# Side-chain changes in a nanobody against a GIY-YIG protein

The target was a bacterial GIY-YIG domain-containing protein: MYGKNYYVYIMSNNHCTVFYIGITNNLDRRSLEHIHKLHKNSFTAKYNIEKLLYYETYDNPDDAIRREKQLKKWGRSKKLMLIKKENPEMRNLLEE

The starting binder was a nanobody (VHH): QVQLVETGGGLVQPGGSLRLSCTASGFPLRGFDMNWVRQAPGKGLEWLSGIRNISKKAYYADSVKGRFTISRDNAKNTLYLQMNSLQPDDTAVYFCARQNSGIYLSGSIYWGQGTQVTVSS

Predicted structure:
């Protein structure tokens, strides 16, 4: 494998009431915390988006972008069903 | 340059235990489902166990269920196999394998070099 990996992820606030969908090539805690803390007026700063609940791995960036766009169109219940298939306890995956 | 390196094999008496480790480099372990397989002398590959990347749900072949335990430490980029109640039939080269996750990563499997486990009196 010589290409890079891309991750389509779902983050939330601590109460799991607000979801954020993003794409990154780096799932490290520091990278995600930096992105979500740096912009005080950003959506993620406004709603305290701090928990990583779910991610999918792609080796093709176009497929990751397509999936990200698809997930952003889903309603809350569909996103929650997807998350709970792998993370029913809604664990913060950054702490693992 | 994906690499998987297995360690912890060796000679053990029947009924004994070994803990195998598989250290990953070139990719983050947390992004993938991981597996253990083995190949006994003169035989084909036998799947033993797998573990999901997010749920950490573990799956076992009937031949090892109750005796072997798979686990992962994503922070150390390391996969483990705890093997208890080992018998001569468990003698084999043990490999860890990266199974793709998600619909676009199916079919690609990366293997380590293997570690020898010998169960003998």
């Amino acid at each position: 494998m010589y290409g890079k990996n891309y991750y389509v992820y779902i983050m939330s606030n601590n109460h799991c009431t607000v979801f954020y969908i993003g794409i990154t090539n780096n799932l490290d805690r520091r990278s995600l915390e930096h992105i979500h803390k740096l912009h005080k007026n950003s959506f993620t700063a406004k709603y305290n988006i701090e928990k990583l609940l779910y991610y999918e791995t792609y080796d093709n960036p176009d497929d990751a972008i397509r999936r990200e766009k698809q997930l952003k169109k889903w309603g809350r219940s569909k996103k929650l069903m997807l998350i709970k298939k792998e993370n029913p306890e809604m664990r913060n995956l950054l702490e693992e | 340059q994906v690499q998987l390196v297995e360690t912890g094999g060796g000679l053990v008496q029947p009924g004994g235990s070994l803990r195998l480790s598989c250290t990953a480099s070139g990719f983050p372990l947390r992004g993938f489902d991981m597996n253990w397989v083995r190949q006994a002398p003169g035989k084909g590959l036998e799947w033993l166990s797998g573990i999901r990347n997010i749920s950490k749900k573990a799956y076992y072949a009937d031949s090892v269920k109750g005796r072997f335990t798979i686990s992962r430490d994503n922070a150390k980029n390391t996969l483990y196999l705890q093997m208890n109640s080992l018998q001569p039939d468990d003698t084999a080269v043990y490999f860890c394998a990266r199974q793709n996750s998600g619909i676009y990563l199916s079919g690609s499997i990366y293997w380590g070099q293997g570690t020898q486990v010998t169960v003998s009196s």

The site centred on the target strand from Tyr54 to Tyr58, flanked by helices and loops. Initially, the binder's CDR1 hydrogen-bonded to this strand, CDR2 lay by target Tyr54, Tyr55 and Glu86, and CDR3 met target Tyr58, Asp59 and Asp63. Numbering runs sequentially along each chain and follows no antibody scheme.

All structures and binding outcomes here were computed, and none was measured in an experiment. Each trial was built on, and compared with, the best design so far.

## Trial 1: Arg52→Pro

The predicted verdict on Arg52→Pro was a greatly impaired binder. In CDR2, Arg52 had formed a salt bridge with target Glu86, and the variant could not be placed reliably on the target. Proline removes the charge and restricts the backbone, and either effect could have mattered.

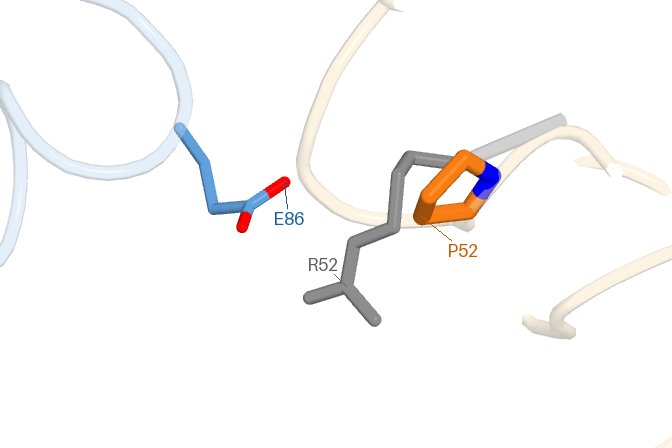
Arg52→Pro by target Glu86, overlaid on the earlier pose, with the old side chain gray, the new one orange and target residues blue. Only one of the repeated predictions is pictured each time, with dashes for its possible hydrogen bonds; the discussion ignores those that don't recur across predictions.

## Trial 2: Ile54→Leu

Ile54→Leu left the binder's predicted hold looser. Ile54, in CDR2, had nestled against target Tyr54, Tyr55, Glu86, Asn87 and Leu93, with a backbone hydrogen bond to Arg91. The variant's position was uncertain, but since leucine is similarly hydrophobic and differently branched, shape probably counted.

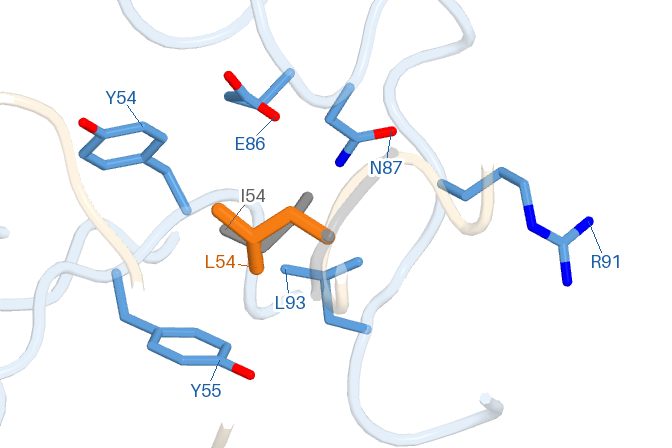
Ile54→Leu among target Tyr54, Tyr55 and Leu93.

## Trial 3: Ile54→Thr/Ser55→Asn/Leu105→Tyr

Predicted affinity after Ile54→Thr/Ser55→Asn/Leu105→Tyr was sharply reduced. Threonine made the closely packed position 54 smaller and more polar. Binder Ser55 had hydrogen-bonded to target Glu86, and Leu105 had rested on target Asp59. No dependable complex emerged, and no single change could be blamed.

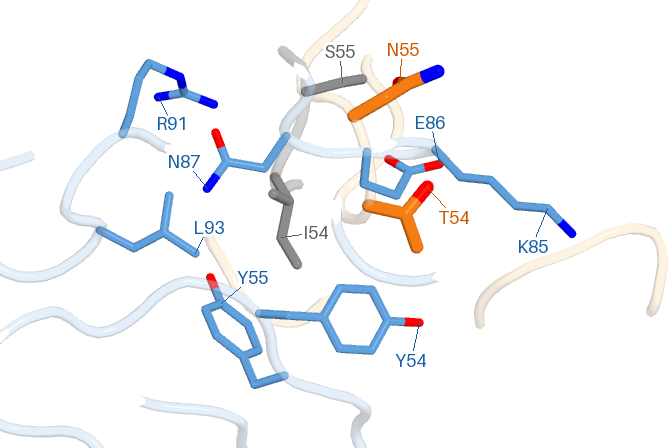
Ile54→Thr/Ser55→Asn near target Tyr54, Tyr55 and Glu86, overlaid on the earlier pose.

## Trial 4: Arg30→Asn/Lys56→Tyr/Tyr104→His

With Arg30→Asn/Lys56→Tyr/Tyr104→His, predicted binding went down. Binder Arg30 had hydrogen-bonded to the backbone of target Glu96, Lys56 had paired with that residue's charge, and Tyr104 had lain against target Tyr58 and Asp63. Without a reliable structure, the three effects could not be separated.

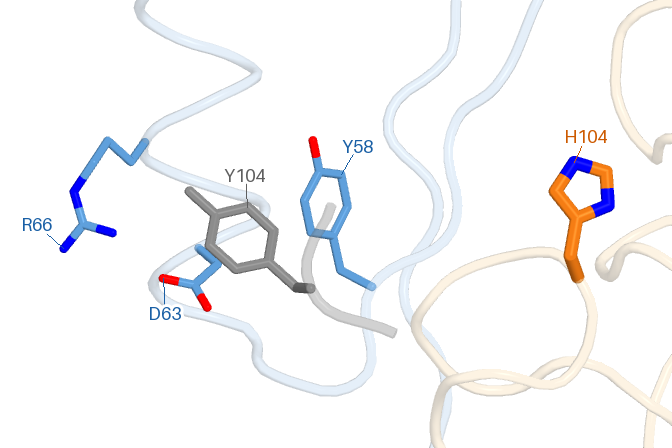
Tyr104→His near target Tyr58, Asp63 and Arg66, overlaid on the earlier pose.

## Trial 5: Ile54→Asp

Relative to the best design so far, still the starting one, Ile54→Asp greatly weakened the modelled association. The new contacts were unresolved. A carboxylate would probably be costly to bury against the target's tyrosines and Leu93, especially beside acidic Glu86.

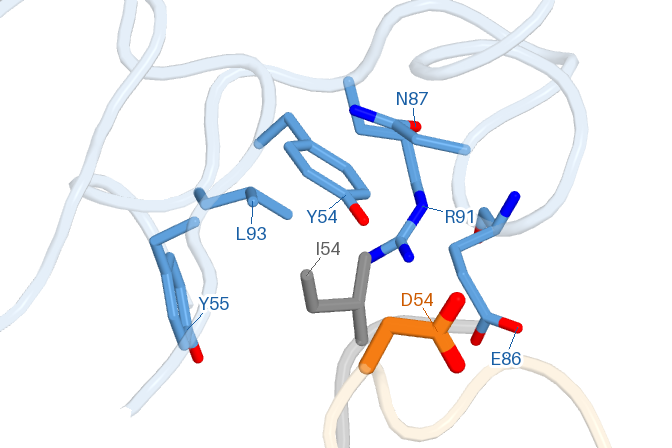
Ile54→Asp near target Tyr54, Tyr55, Glu86 and Leu93, overlaid on the earlier pose.

## Trial 6: Leu105→Gly

Leu105→Gly made the nanobody a stronger predicted binder and was carried forward. Leucine had leaned on target Asp59, whereas glycine only grazed Asp63. The gains lay elsewhere in CDR3: Asn100 met target Thr57, Gly102 formed a backbone-to-backbone hydrogen bond with it, and Tyr104 hydrogen-bonded to target Gln70. Removing the side chain may have let the loop settle closer.

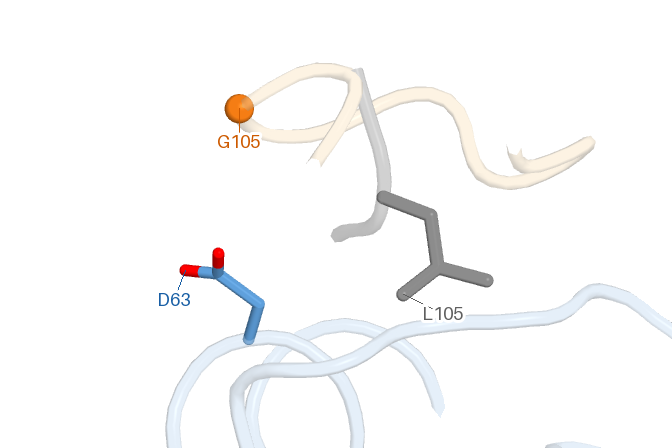
Leu105→Gly by target Asp63, with the old binder overlaid on the new pose.

## Trial 7: Ser55→Arg

The Ser55→Arg variant was predicted to be a severely impaired binder. Serine had held target Glu86 through both backbone and side chain, while arginine gave no trustworthy placement. Although its charge complements glutamate, it may have been too bulky or too near target Arg91.

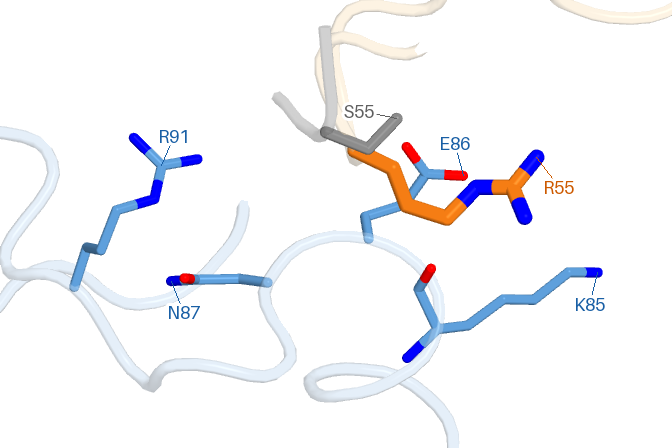
Ser55→Arg near target Lys85, Glu86 and Arg91, overlaid on the earlier pose.

## Trial 8: Ile54→Tyr/Lys56→Thr/Tyr104→Thr

Ile54→Tyr/Lys56→Thr/Tyr104→Thr left the computed hold far looser. The changes enlarged binder position 54, removed the charge paired with target Glu96, and took away a ring that had covered target Tyr58, Asp63, Arg66 and Arg67. Any of these could have contributed, and the binding geometry was unclear.

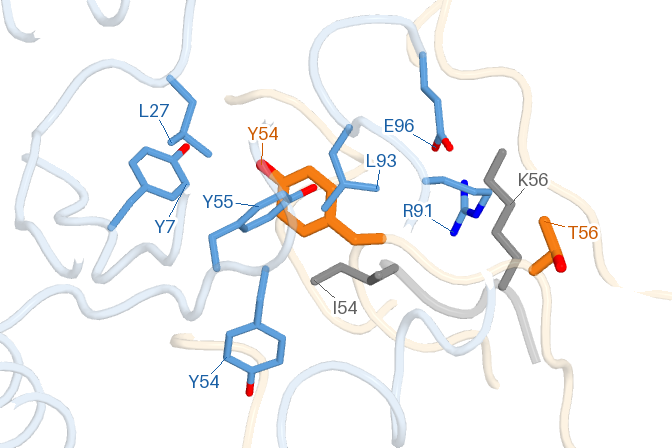
Ile54→Tyr/Lys56→Thr near target Tyr55, Arg91 and Glu96, overlaid on the earlier pose.

## Trial 9: Lys56→Glu/Tyr104→Phe/Gly105→Lys

Expected affinity after Lys56→Glu/Tyr104→Phe/Gly105→Lys was reduced. Binder Phe104 kept the ring's packing but lacked the hydroxyl for bonding to target Gln70. The salt bridge to target Glu96 disappeared, and neither Glu56 nor Lys105 of the binder found a lasting partner. The lost polar contacts plausibly shared the cost.

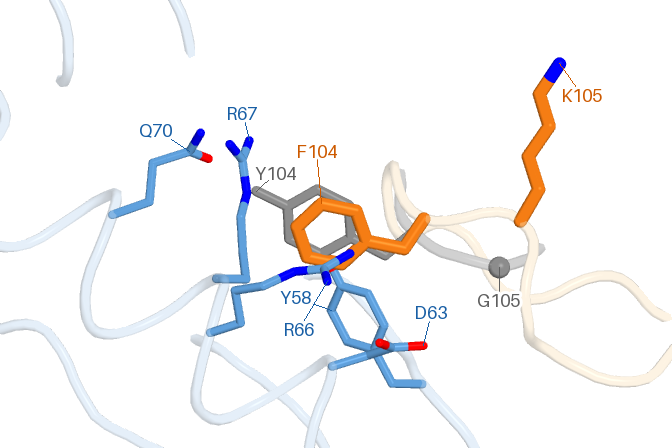
Tyr104→Phe/Gly105→Lys near target Asp63, Arg66, Arg67 and Gln70.

## Trial 10: Ile54→Met

With Ile54→Met, predicted binding fell steeply. No well-defined arrangement replaced isoleucine's packing against the target tyrosines. Methionine is hydrophobic but longer and unbranched, again suggesting that hydrophobicity alone was insufficient.

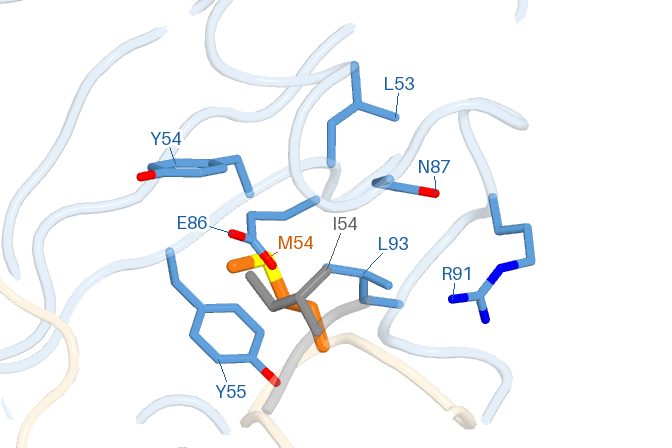
Ile54→Met among target Tyr54, Tyr55 and Leu93.

## Trial 11: Ser108→Thr

Relative to the best design so far, Ser108→Thr left the predicted association about the same, and serine was retained. This CDR3 position kept its backbone hydrogen bond to target Asp59 but lost the side-chain one, which apparently contributed little.

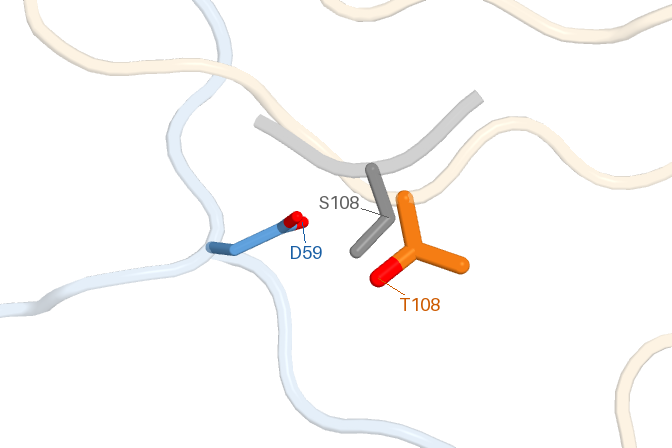
Ser108→Thr beside target Asp59.

## Trial 12: Gly31→Phe

Gly31→Phe made the nanobody a far stronger predicted binder and was kept alongside Gly105. Glycine had offered a backbone hydrogen bond to target Thr57, whereas the new CDR1 ring lay against target Tyr7, Leu27 and Tyr55. Binder Phe32 also reached target Tyr7, Asn53 met target Tyr55, and Arg98 hydrogen-bonded to target Asn5. Covering this hydrophobic patch probably outweighed the hydrogen bonds lost at binder Arg30 and Ser108.

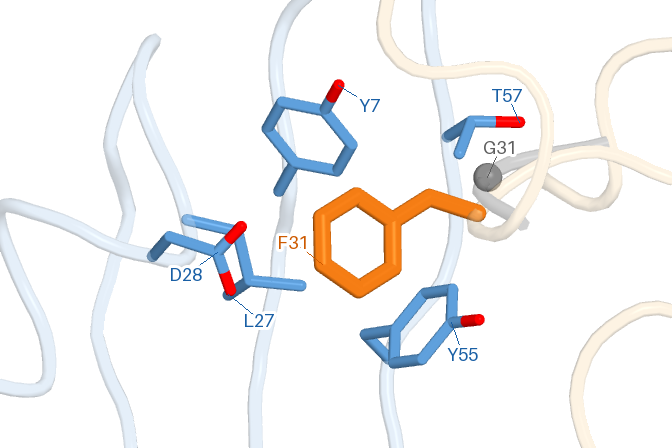
Gly31→Phe among target Tyr7, Leu27, Tyr55 and Thr57.

## Trial 13: Arg52→Glu/Asn100→Pro/Ile103→Leu

The computed verdict on Arg52→Glu/Asn100→Pro/Ile103→Leu was a greatly impaired binder. No convincing complex formed. In the earlier geometry, binder Glu52 would face the like charge of target Glu86, and Pro100 could not reproduce asparagine's hydrogen bonds to target Thr57 and Asp59. The effect of replacing Ile103, which had touched target Arg67, was not isolated.

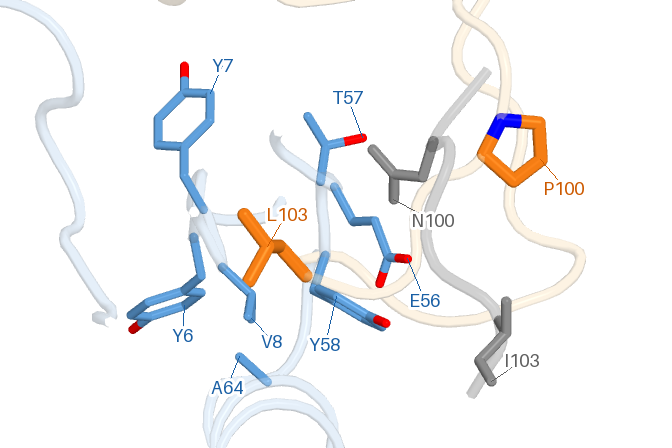
Asn100→Pro/Ile103→Leu near target Thr57 and Tyr58, overlaid on the earlier pose.

## Trial 14: Ile54→Phe

Ile54→Phe loosened the predicted hold. The ring kept most of isoleucine's partners but not target Asn87, and binder Ser55 lost its grip on target Glu86. Binder Asn100 also lost its hydrogen bond to target Thr57. The extra bulk may have shifted the binder, and new contacts at its Val2 and Arg30 did not compensate.

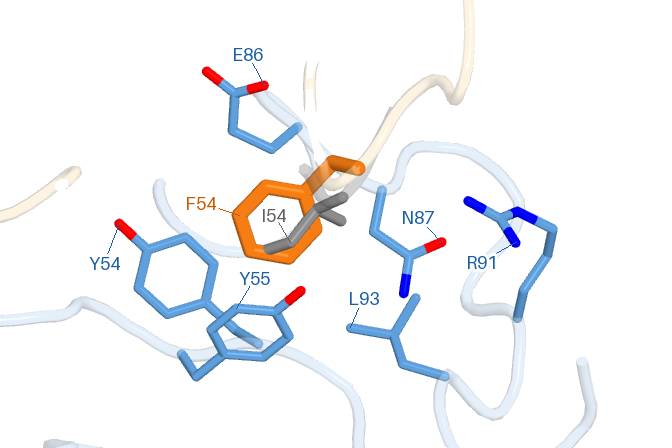
Ile54→Phe among target Tyr54, Tyr55, Glu86 and Asn87.

## Trial 15: Ser55→Asp

Modelled affinity after Ser55→Asp was reduced. Serine's hydrogen bond to target Glu86 gave way to a close pair of negative charges, and binder Lys56 lost its salt bridge to target Glu96. Repulsion was a likely cause, although the arginine result suggested that size also mattered here.

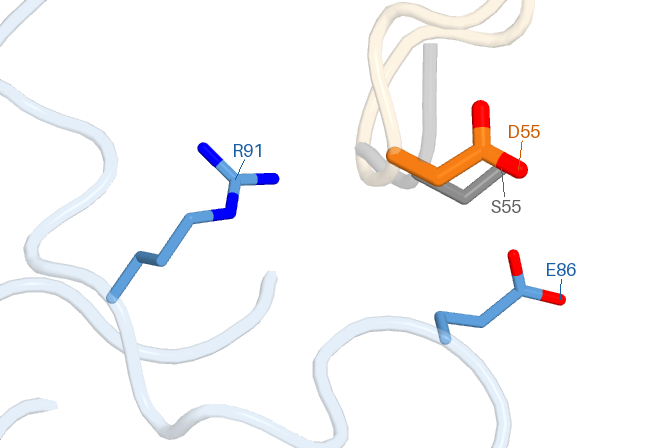
Ser55→Asp beside target Glu86 and Arg91.

## Trial 16: Phe32→Val/Gly102→Thr/Gly105→Ile

With Phe32→Val/Gly102→Thr/Gly105→Ile, expected binding went down. Binder Phe32 had covered target Asn5, Tyr7 and Thr57, while valine only brushed Thr57. Gly102's backbone bond to that threonine was lost, and nearby hydrogen bonds rearranged. Neither Thr102 nor Ile105 engaged the target consistently, so their bulk apparently offered little in return.

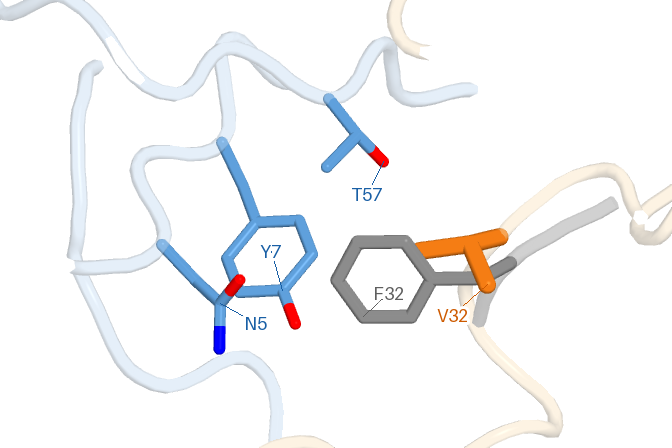
Phe32→Val near target Asn5, Tyr7 and Thr57.

## Trial 17: Asn53→Ser/Lys56→Gly/Ile103→Pro

Relative to the best design so far, Asn53→Ser/Lys56→Gly/Ile103→Pro strengthened the predicted association, and all three changes were kept. Binder Ser53 hydrogen-bonded to target Tyr55, where asparagine had only packed. Pro103 stayed against target Arg67 and traded a backbone hydrogen bond to Tyr58 for packing, perhaps stiffening CDR3. Gly56 gave up the salt bridge to target Glu96 but removed a positive charge near Arg91. Binder Asn100 lost hydrogen bonds and Ser55 lost packing, so the contacts explained the gain only partly, and no single change could take credit.

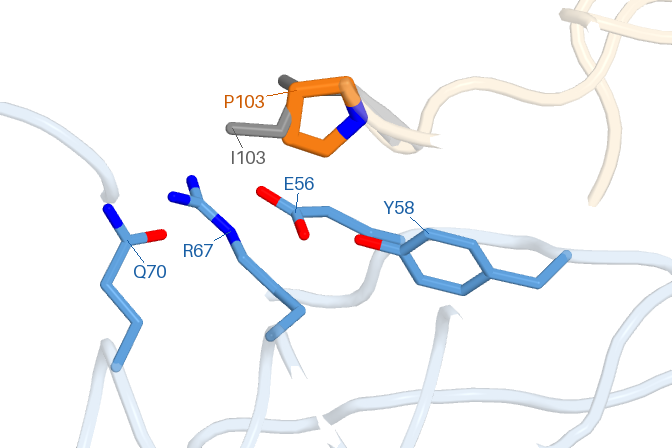
Ile103→Pro near target Tyr58 and Arg67.

## The overall best design

The best design carried Gly31→Phe/Asn53→Ser/Lys56→Gly/Ile103→Pro/Leu105→Gly and was predicted to bind far better than the start, with a confidently modelled interface.

Its sequence was: QVQLVETGGGLVQPGGSLRLSCTASGFPLRFFDMNWVRQAPGKGLEWLSGIRSISGKAYYADSVKGRFTISRDNAKNTLYLQMNSLQPDDTAVYFCARQNSGPYGSGSIYWGQGTQVTVSS

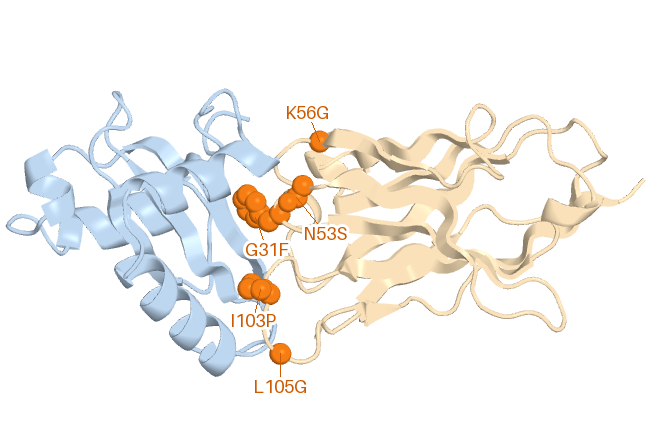
The final complex, with the target pale blue, the binder pale orange and side chains that differ from the start as orange spheres.

## What this target wants from a binder

In CDR1, the predictions favored aromatic rings: Phe31 over target Tyr7, Leu27 and Tyr55, and probably Phe32 beside it. In CDR2, they favored Arg52 opposite target Glu86, a small neutral serine at 55, and isoleucine at 54, which outranked every replacement tried.

In CDR3, they favored glycine at 105, with the backbone of Gly102 bonded to target Thr57 and Tyr104 lying along the target helix from Asp63 to Gln70. Positions 102 and 104 were changed only in combinations, and Ser53, Gly56 and Pro103 were supported only as a set.

The predictions argued against proline at binder position 52, a different shape or a charge at 54, and either charge at 55.